Tuning a nanobody against an Hpt domain-containing protein

The starting design is a nanobody modelled against helices and loops of an Hpt domain-containing protein from Rhodobacterales.

Target sequence: MFDFTPPSEHTGFASSDAFDELRGFVEEHREGLFAAAELLGATPGLRLAQAALDGVAAPQLPTRSTMRALAGLLDLLMLEHVHDPSRIEAAQFALIDPASPVVEDICLLADGLEEALTSCQEGVAGRAAA

Starting nanobody: DVQLVESGGGSVQAGGSLRLSCAASGRTSSIKANAWFRQAPGKEREFVVAINRNRGSTSYADSVKGRFTISVDNAKDTVYLQMNSLKPEDTAVYYCAASEFGSFWYSLFGYWGLGTQVTVSS

Backbone model:
Amino acid sequence: MFDFTPPSEHTGFASSDAFDELRGFVEEHREGLFAAAELLGATPGLRLAQAALDGVAAPQLPTRSTMRALAGLLDLLMLEHVHDPSRIEAAQFALIDPASPVVEDICLLADGLEEALTSCQEGVAGRAAA
Amino acid sequence: DVQLVESGGGSVQAGGSLRLSCAASGRTSSIKANAWFRQAPGKEREFVVAINRNRGSTSYADSVKGRFTISVDNAKDTVYLQMNSLKPEDTAVYYCAASEFGSFWYSLFGYWGLGTQVTVSS
């Protein structure tokens, strides 16, 4: 039978393997994520990456604020806002040579972060099995 | 290998609507993002809209925001562009594109259709 009735608080049996993998991804790629965030979003992008990565590095499960920062970082890496002229991303994107090797590096970071975040959100097992 | 075929282009009066379709075939399971681009005579090809197939998130060029809507039918491997409130400035050849990356870097869109003409008369 089960025996992982949580202690009175901060349940110790939560399925956090996906969070450990997210933390591992972030630590392995920390410098790359900061560099990409600064390139794509300037100082605001760097601050967003700081908030996201610090929140993931904390020993507790990620807070709602950390998850929002991670979603924002993923939006930045995926170029969700580069065509909005009111956002700094548009100006930063215009400065990047699309033939530069850094473009593929950013795409790999973006796809890797997306995969790690999807695993963390797999309360829907069917999506993870696909 | 992925093939993309656009359809639905044509002529319409300003203020009218058109719906473009882009049918994909081949190794379509590798596609993570779809986009529409357009090229007017004498101009460089320009971005119109993109969609990440996994997240469903979209990015629209400012000139079409609020008038154009991209959507995907995953069961049919078809991407649509609903174009409303059309203006003469929207006249162009419209191209469907696909990428194996989720990010919207147009240098990494590796699959392109041959294009469909949209003409908007005043």

Numbering runs sequentially along each chain, with no antibody scheme. The nanobody's third binding loop, CDR3, lays Phe101, Trp105 and Leu108 on a largely hydrophobic target surface. In CDR2, Arg55 forms salt bridges with target Asp75 and Glu80, while Lys32 of CDR1 pairs with target Asp111. Every structure and outcome here is a computed prediction, not a laboratory measurement.

1. Binder Ser57 hydrogen-bonds to target Glu80, so what does Ser57Val do? The replacement is predicted to weaken binding, and the starting design remains the current lead. The variant cannot be placed reliably, but valine has no hydroxyl to offer the carboxylate, a plausible cost.

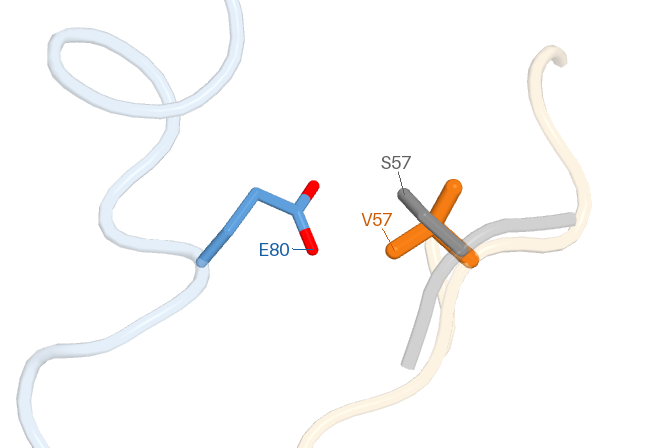
Ser57Val beside target Glu80, with the old side chain gray, the new one orange and the target blue. Each close-up shows one of several predicted models, with close polar atoms joined by dashes; the text goes by what most predictions agree on, which may be fewer bonds.

2. How does Ser57Thr fare opposite the same target Glu80? It is a poorer predicted binder than the current lead, with an uncertain pose. Threonine keeps a hydroxyl but branches close to the backbone, as valine does, suggesting that shape matters here.

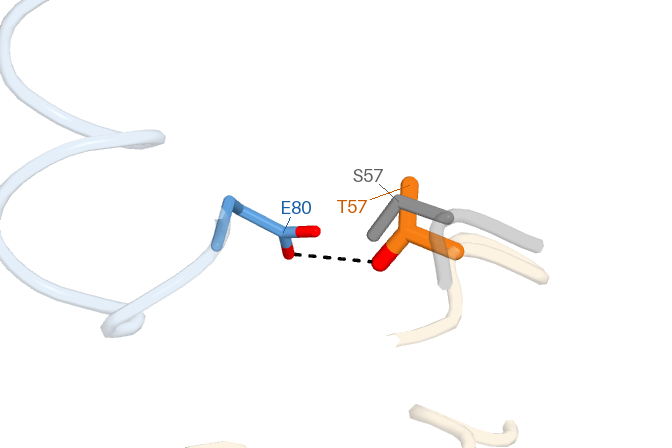
Ser57Thr beside target Glu80.

3. Binder Ser59 and Ser103 hydrogen-bond to the target backbone at Glu80 and Leu77, respectively. What follows from Ser59Asn/Ser103Leu? Predicted affinity decreases. No dependable pose emerges, and although larger side chains could crowd these close approaches, neither replacement can be singled out.

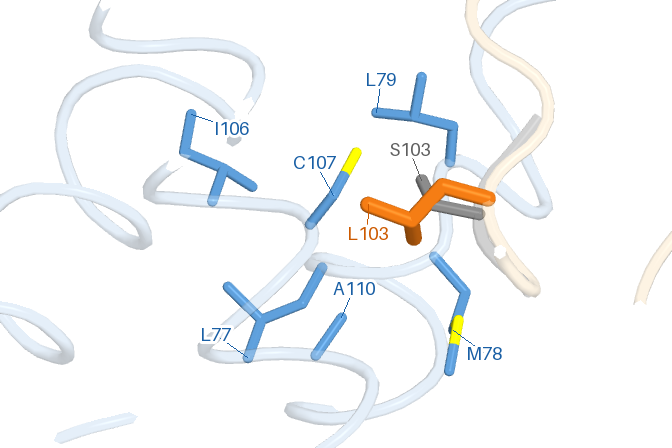
Ser103Leu, overlaid on the earlier pose, near target Leu77, Met78, Leu79 and Cys107.

4. Binder Phe104 only grazes target Met78, Leu79 and Glu80. What does Phe104Trp change? Predicted affinity stays about the same, and the replacement is not kept. Tryptophan rests against target Glu80 and binder Phe101 reaches target Glu104, but these contacts apparently add little.

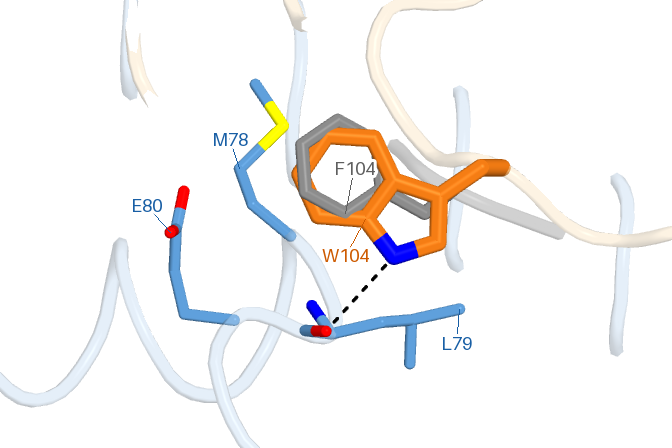
Phe104Trp with target Met78, Leu79 and Glu80.

5. What about Gly102Arg/Phe104Met, which alters that lightly engaged phenylalanine and a glycine whose backbone hydrogen-bonds to target Asp111? The pair is expected to reduce affinity. Its placement is too uncertain to interpret. The loop may need glycine's flexibility, though this variant cannot separate the two effects.

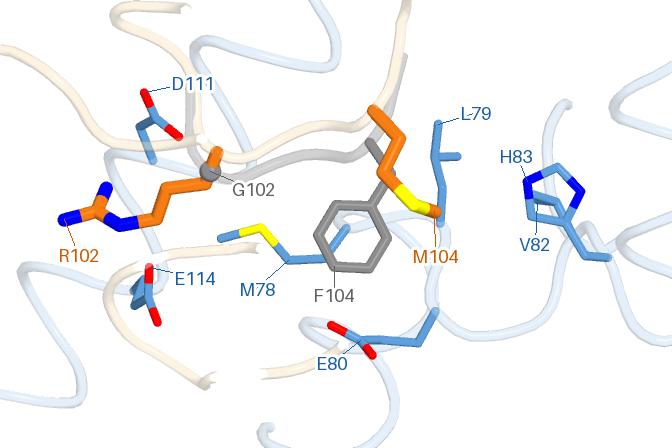
Gly102Arg/Phe104Met near target Met78, Leu79, Asp111 and Glu114.

6. Binder Ser59 touches target Glu80, and Trp105 nestles among target residues including Leu79, Phe93 and Val103. How does Ser59Tyr/Trp105Lys compare? It is predicted to destabilize the complex and yields no trustworthy pose. Putting a charge in hydrophobic surroundings is a likely penalty, but the tyrosine may contribute too.

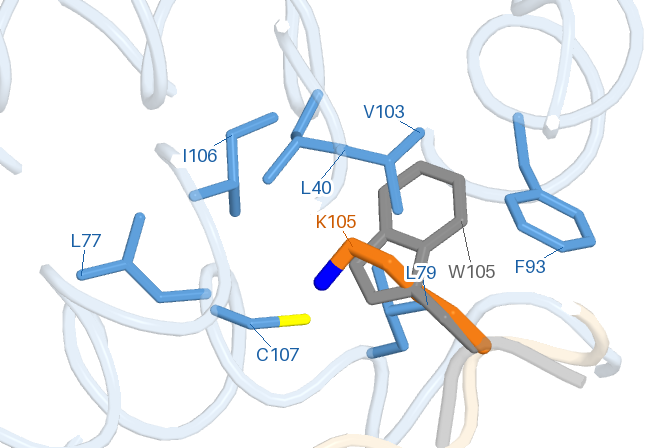
Trp105Lys, overlaid on the earlier pose, among target Leu40, Leu79, Phe93 and Val103.

7. Binder Ser103 lies against target Met78 and hydrogen-bonds to the backbone of target Leu77. What does Ser103Ala bring? It is predicted to strengthen binding and becomes the current lead. Alanine keeps the Met78 contact without the hydrogen bond. Elsewhere, binder Phe101 meets target Glu104, and binder Asp62 leaves target Pro85. A small nonpolar group may suit this spot better than a hydroxyl that must shed water.

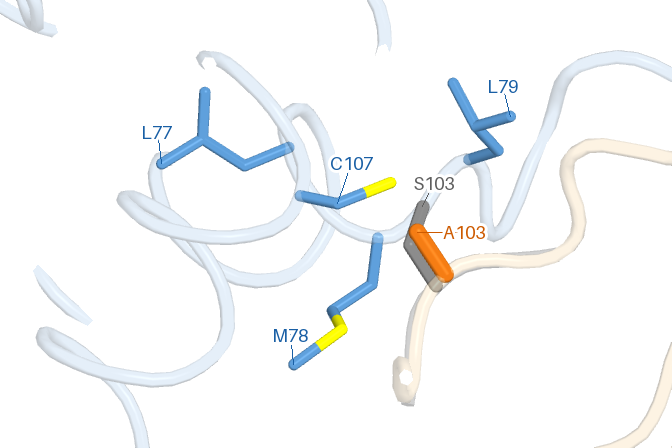
Ser103Ala with target Leu77, Met78, Leu79 and Cys107.

8. Binder Arg55 pairs with target Asp75 and Glu80, while binder Leu108 touches target Val103 and Cys107. Where does Arg55Asn/Leu108Phe take the design? Predicted affinity decreases sharply, and the pose is unresolved. Asparagine cannot form arginine's salt bridges, a likely loss, though phenylalanine's bulk could also be responsible.

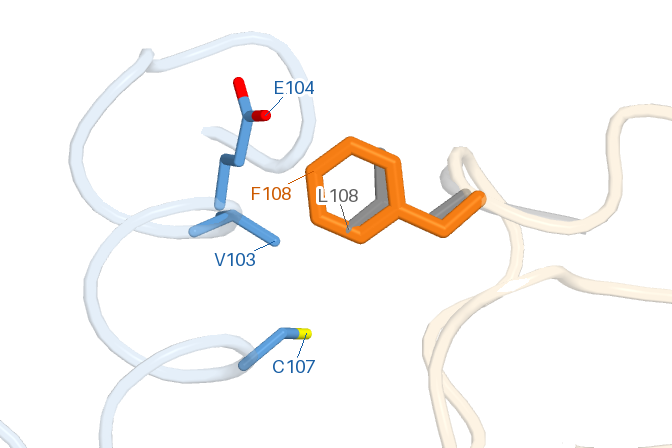
Leu108Phe near target Val103, Glu104 and Cys107.

9. What if binder Leu108, on target Val103 and Cys107, changes alone through Leu108Ile? This variant is a better predicted binder and takes over as the current lead. Isoleucine retains only the Cys107 contact, so the contacts do not explain the gain.

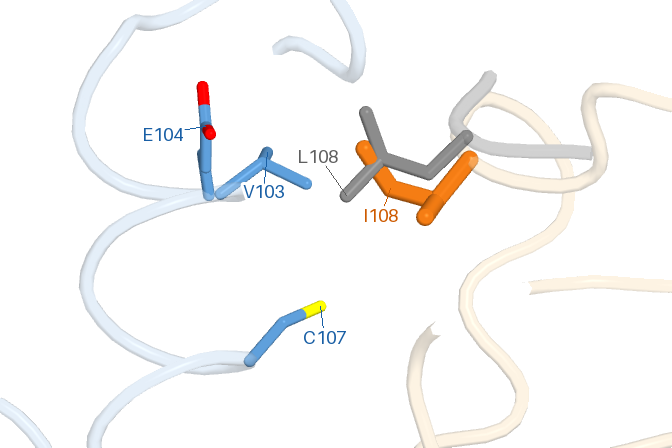
Leu108Ile near target Val103, Glu104 and Cys107.

10. Binder Trp105 now touches target Leu40, Leu79, Phe93, Ile96, Val103 and Ile106. How does this pocket receive Trp105Phe? The replacement is expected to enhance affinity and is carried forward. Phenylalanine gives up target Leu40, keeps the rest and adds Cys107. Binder Ala103 also reaches target Cys107, and binder Phe104 meets target Leu79, suggesting that the smaller ring lets the loop settle closer.

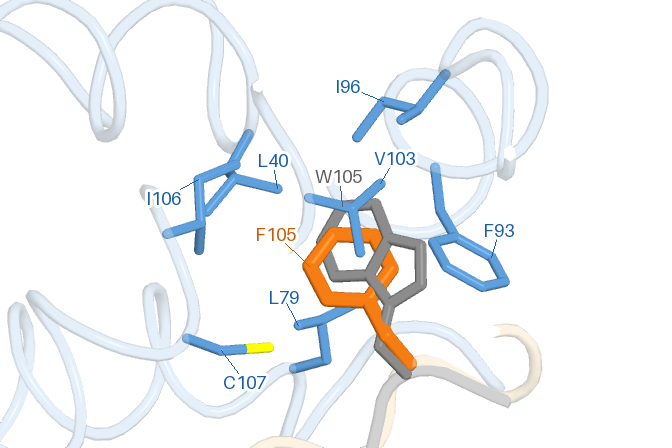
Trp105Phe among target Leu40, Leu79, Phe93, Ile96, Val103, Ile106 and Cys107.

11. Binder Phe101 lies on target Glu104, Cys107 and Leu108, and binder Ile108 shares that cysteine. What comes of Phe101Tyr/Ile108Arg? The pair is predicted to stabilize the complex, and both replacements join the current lead. Tyrosine hydrogen-bonds to target Glu104 while keeping the other contacts, and arginine leans on target Val103. The new bond or the positive charge near an acidic surface could each help.

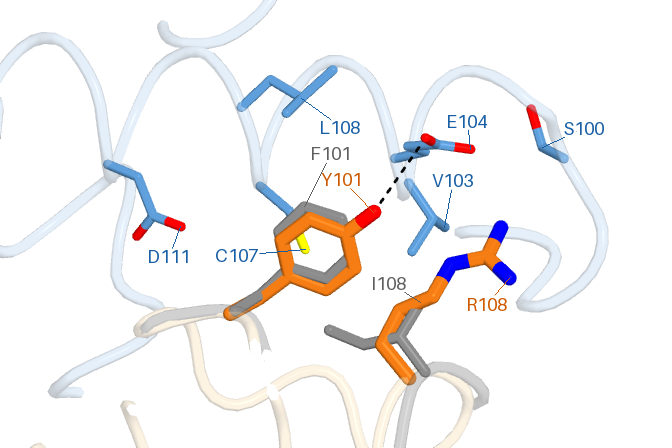
Phe101Tyr/Ile108Arg with target Val103, Glu104, Cys107 and Leu108.

12. With binder Tyr101 bonded to target Glu104 and resting on target Cys107 and Leu108, what does Tyr101Val do? Predicted affinity is essentially unchanged, and tyrosine stays. Valine touches only target Cys107, implying that neither the ring nor its hydrogen bond is essential.

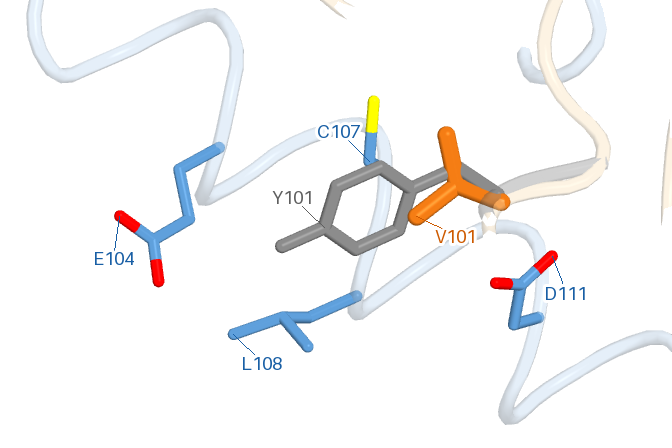
Tyr101Val with target Glu104, Cys107, Leu108 and Asp111.

13. Binder Ser59 still hydrogen-bonds to the backbone of target Glu80. What is the effect of Ser59Lys? It is predicted to weaken binding. Lysine lies against target His83, which binder Phe47 no longer touches, and binder Phe104 loses its hold on target Met78 and Leu79. The long side chain seems to disturb neighboring contacts.

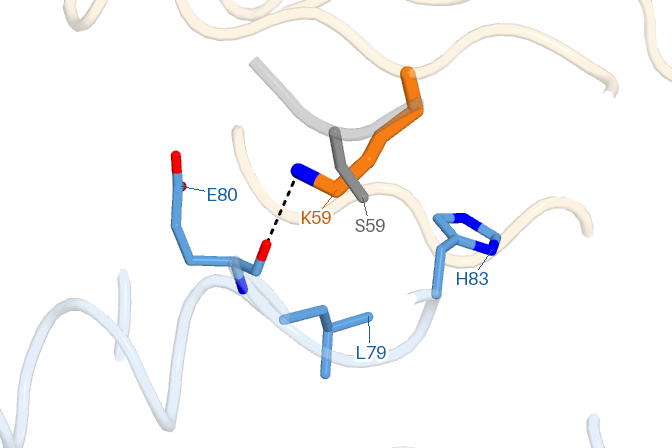
Ser59Lys near target Leu79, Glu80 and His83.

14. Binder Phe105 fills the hydrophobic pocket around target Leu79, Phe93 and Val103. How does Phe105Met compare? Predicted binding is about as strong, and phenylalanine is retained. Methionine contacts only target Leu79, and binder Ser107 loses its hydrogen bond to the backbone of target Pro98. These sparser contacts leave the even outcome unexplained.

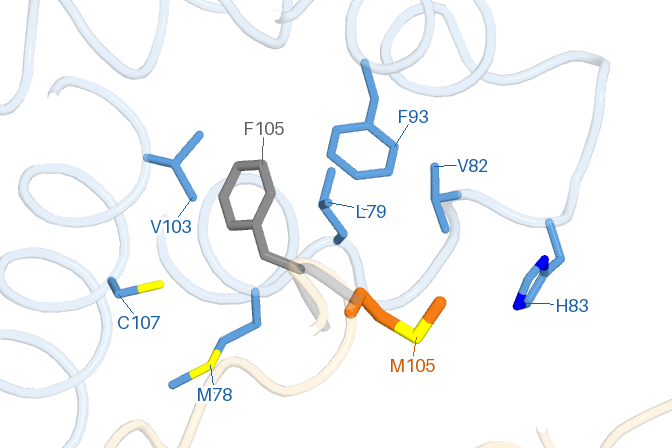
Phe105Met among target Leu79, Phe93, Val103 and Cys107.

15. Binder Phe104 touches target Leu79 and shares a backbone hydrogen bond with target Met78. What happens with Phe104Pro? Predicted affinity increases, making this variant the current lead. Proline keeps the Leu79 contact, although the Met78 bond disappears, as does the bond from binder Ser59 to target Glu80. Its ring may hold the loop in a shape suited to binding, outweighing those losses.

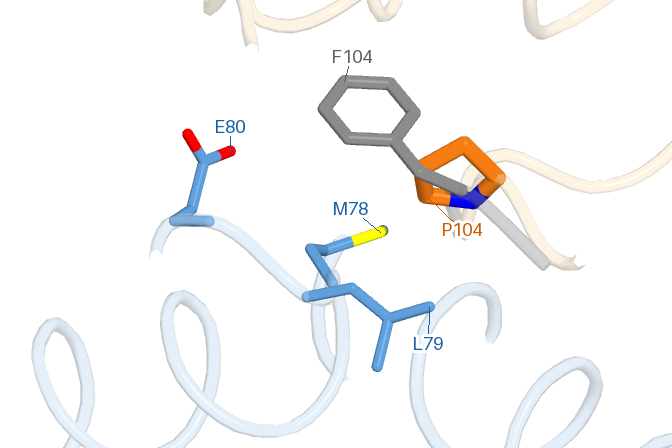
Phe104Pro with target Met78, Leu79 and Glu80.

16. Binder Ala103 and Pro104 sit on target Met78 and Leu79, respectively. How does Ala103Gln/Pro104Trp fare? It is a far poorer predicted binder. Glutamine touches target Met78, Leu79 and Cys107, while tryptophan hydrogen-bonds to the Leu79 backbone and reaches target His83, which also bonds to binder Ser59. Added contacts do not explain the drop, which may reflect burial of a polar amide, lost loop rigidity or both.

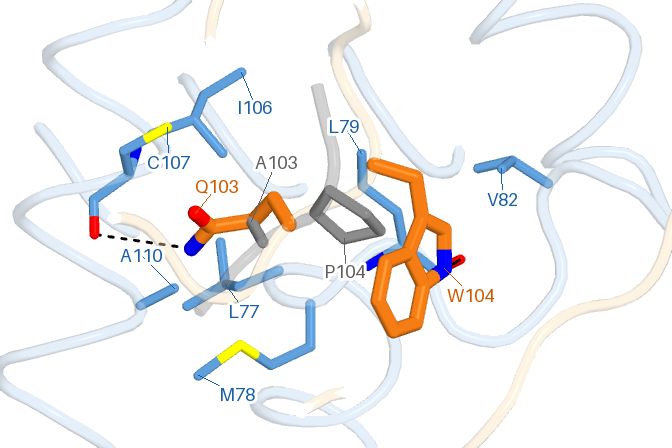
Ala103Gln/Pro104Trp near target Leu77, Met78, Leu79 and Cys107.

17. Binder Gly102 meets target Asp111 through a backbone hydrogen bond. What does Gly102Met do? It is expected to reduce affinity. The bond survives, methionine touches target Met78, Asp111 and Glu114, and binder Lys32 gains a salt bridge to target Glu115. However, binder Pro104 leaves target Leu79 and binder Phe105 leaves target Cys107, so a side chain here may shift the loop from its seat.

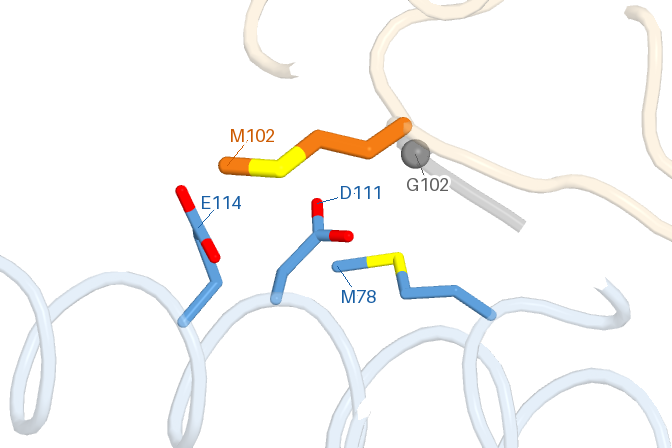
Gly102Met with target Met78, Asp111 and Glu114.

18. Binder Arg108 now lies along target Val103 and Cys107. What results from Arg108Leu, which restores the starting residue? It is predicted to destabilize the complex greatly, so arginine stays. Leucine touches the same residues, so the contacts offer no explanation. Arginine may supply longer-range attraction to acidic target residues such as Glu104.

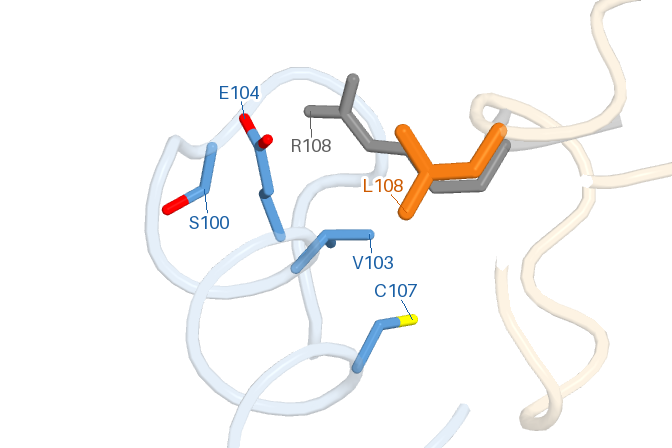
Arg108Leu near target Ser100, Val103, Glu104 and Cys107.

The best design overall is variant 15, carrying Phe101Tyr/Ser103Ala/Phe104Pro/Trp105Phe/Leu108Arg relative to the start. It is a far better predicted binder than the starting nanobody, and its interface is modelled with confidence.

Final nanobody: DVQLVESGGGSVQAGGSLRLSCAASGRTSSIKANAWFRQAPGKEREFVVAINRNRGSTSYADSVKGRFTISVDNAKDTVYLQMNSLKPEDTAVYYCAASEYGAPFYSRFGYWGLGTQVTVSS

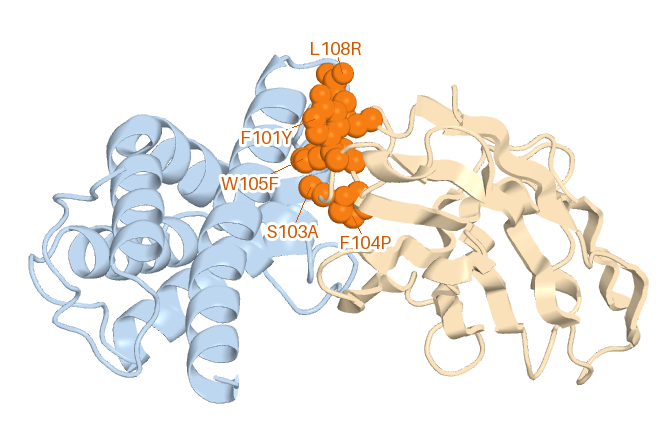
The whole final complex, with the target pale blue, the binder pale orange and side chains that differ from the start as orange spheres.

For this target, the predictions favor a compact CDR3 seated on the hydrophobic surface. Binder Gly102 offers its backbone to target Asp111, Ala103 rests on target Met78, and Pro104 covers target Leu79. Position 105 suits a hydrophobic side chain, with phenylalanine preferred to tryptophan and methionine about equal to phenylalanine. Arginine is strongly favored over leucine at binder position 108, whereas position 101 accepts either tyrosine or valine.

Around that core, the favored design answers the target's acidic residues with positive or small polar side chains: Lys32 for target Asp111, Arg55 for target Asp75 and Glu80, and Ser57 for target Glu80. The case for Lys32 and Arg55 rests mainly on modelled contacts, since neither is replaced alone. The predictions argue against valine or threonine at binder position 57, lysine at 59 and methionine at 102. More tentatively, because the evidence comes from paired replacements, they also discourage large side chains at 103, a charge at 105 and loss of the arginine at 55.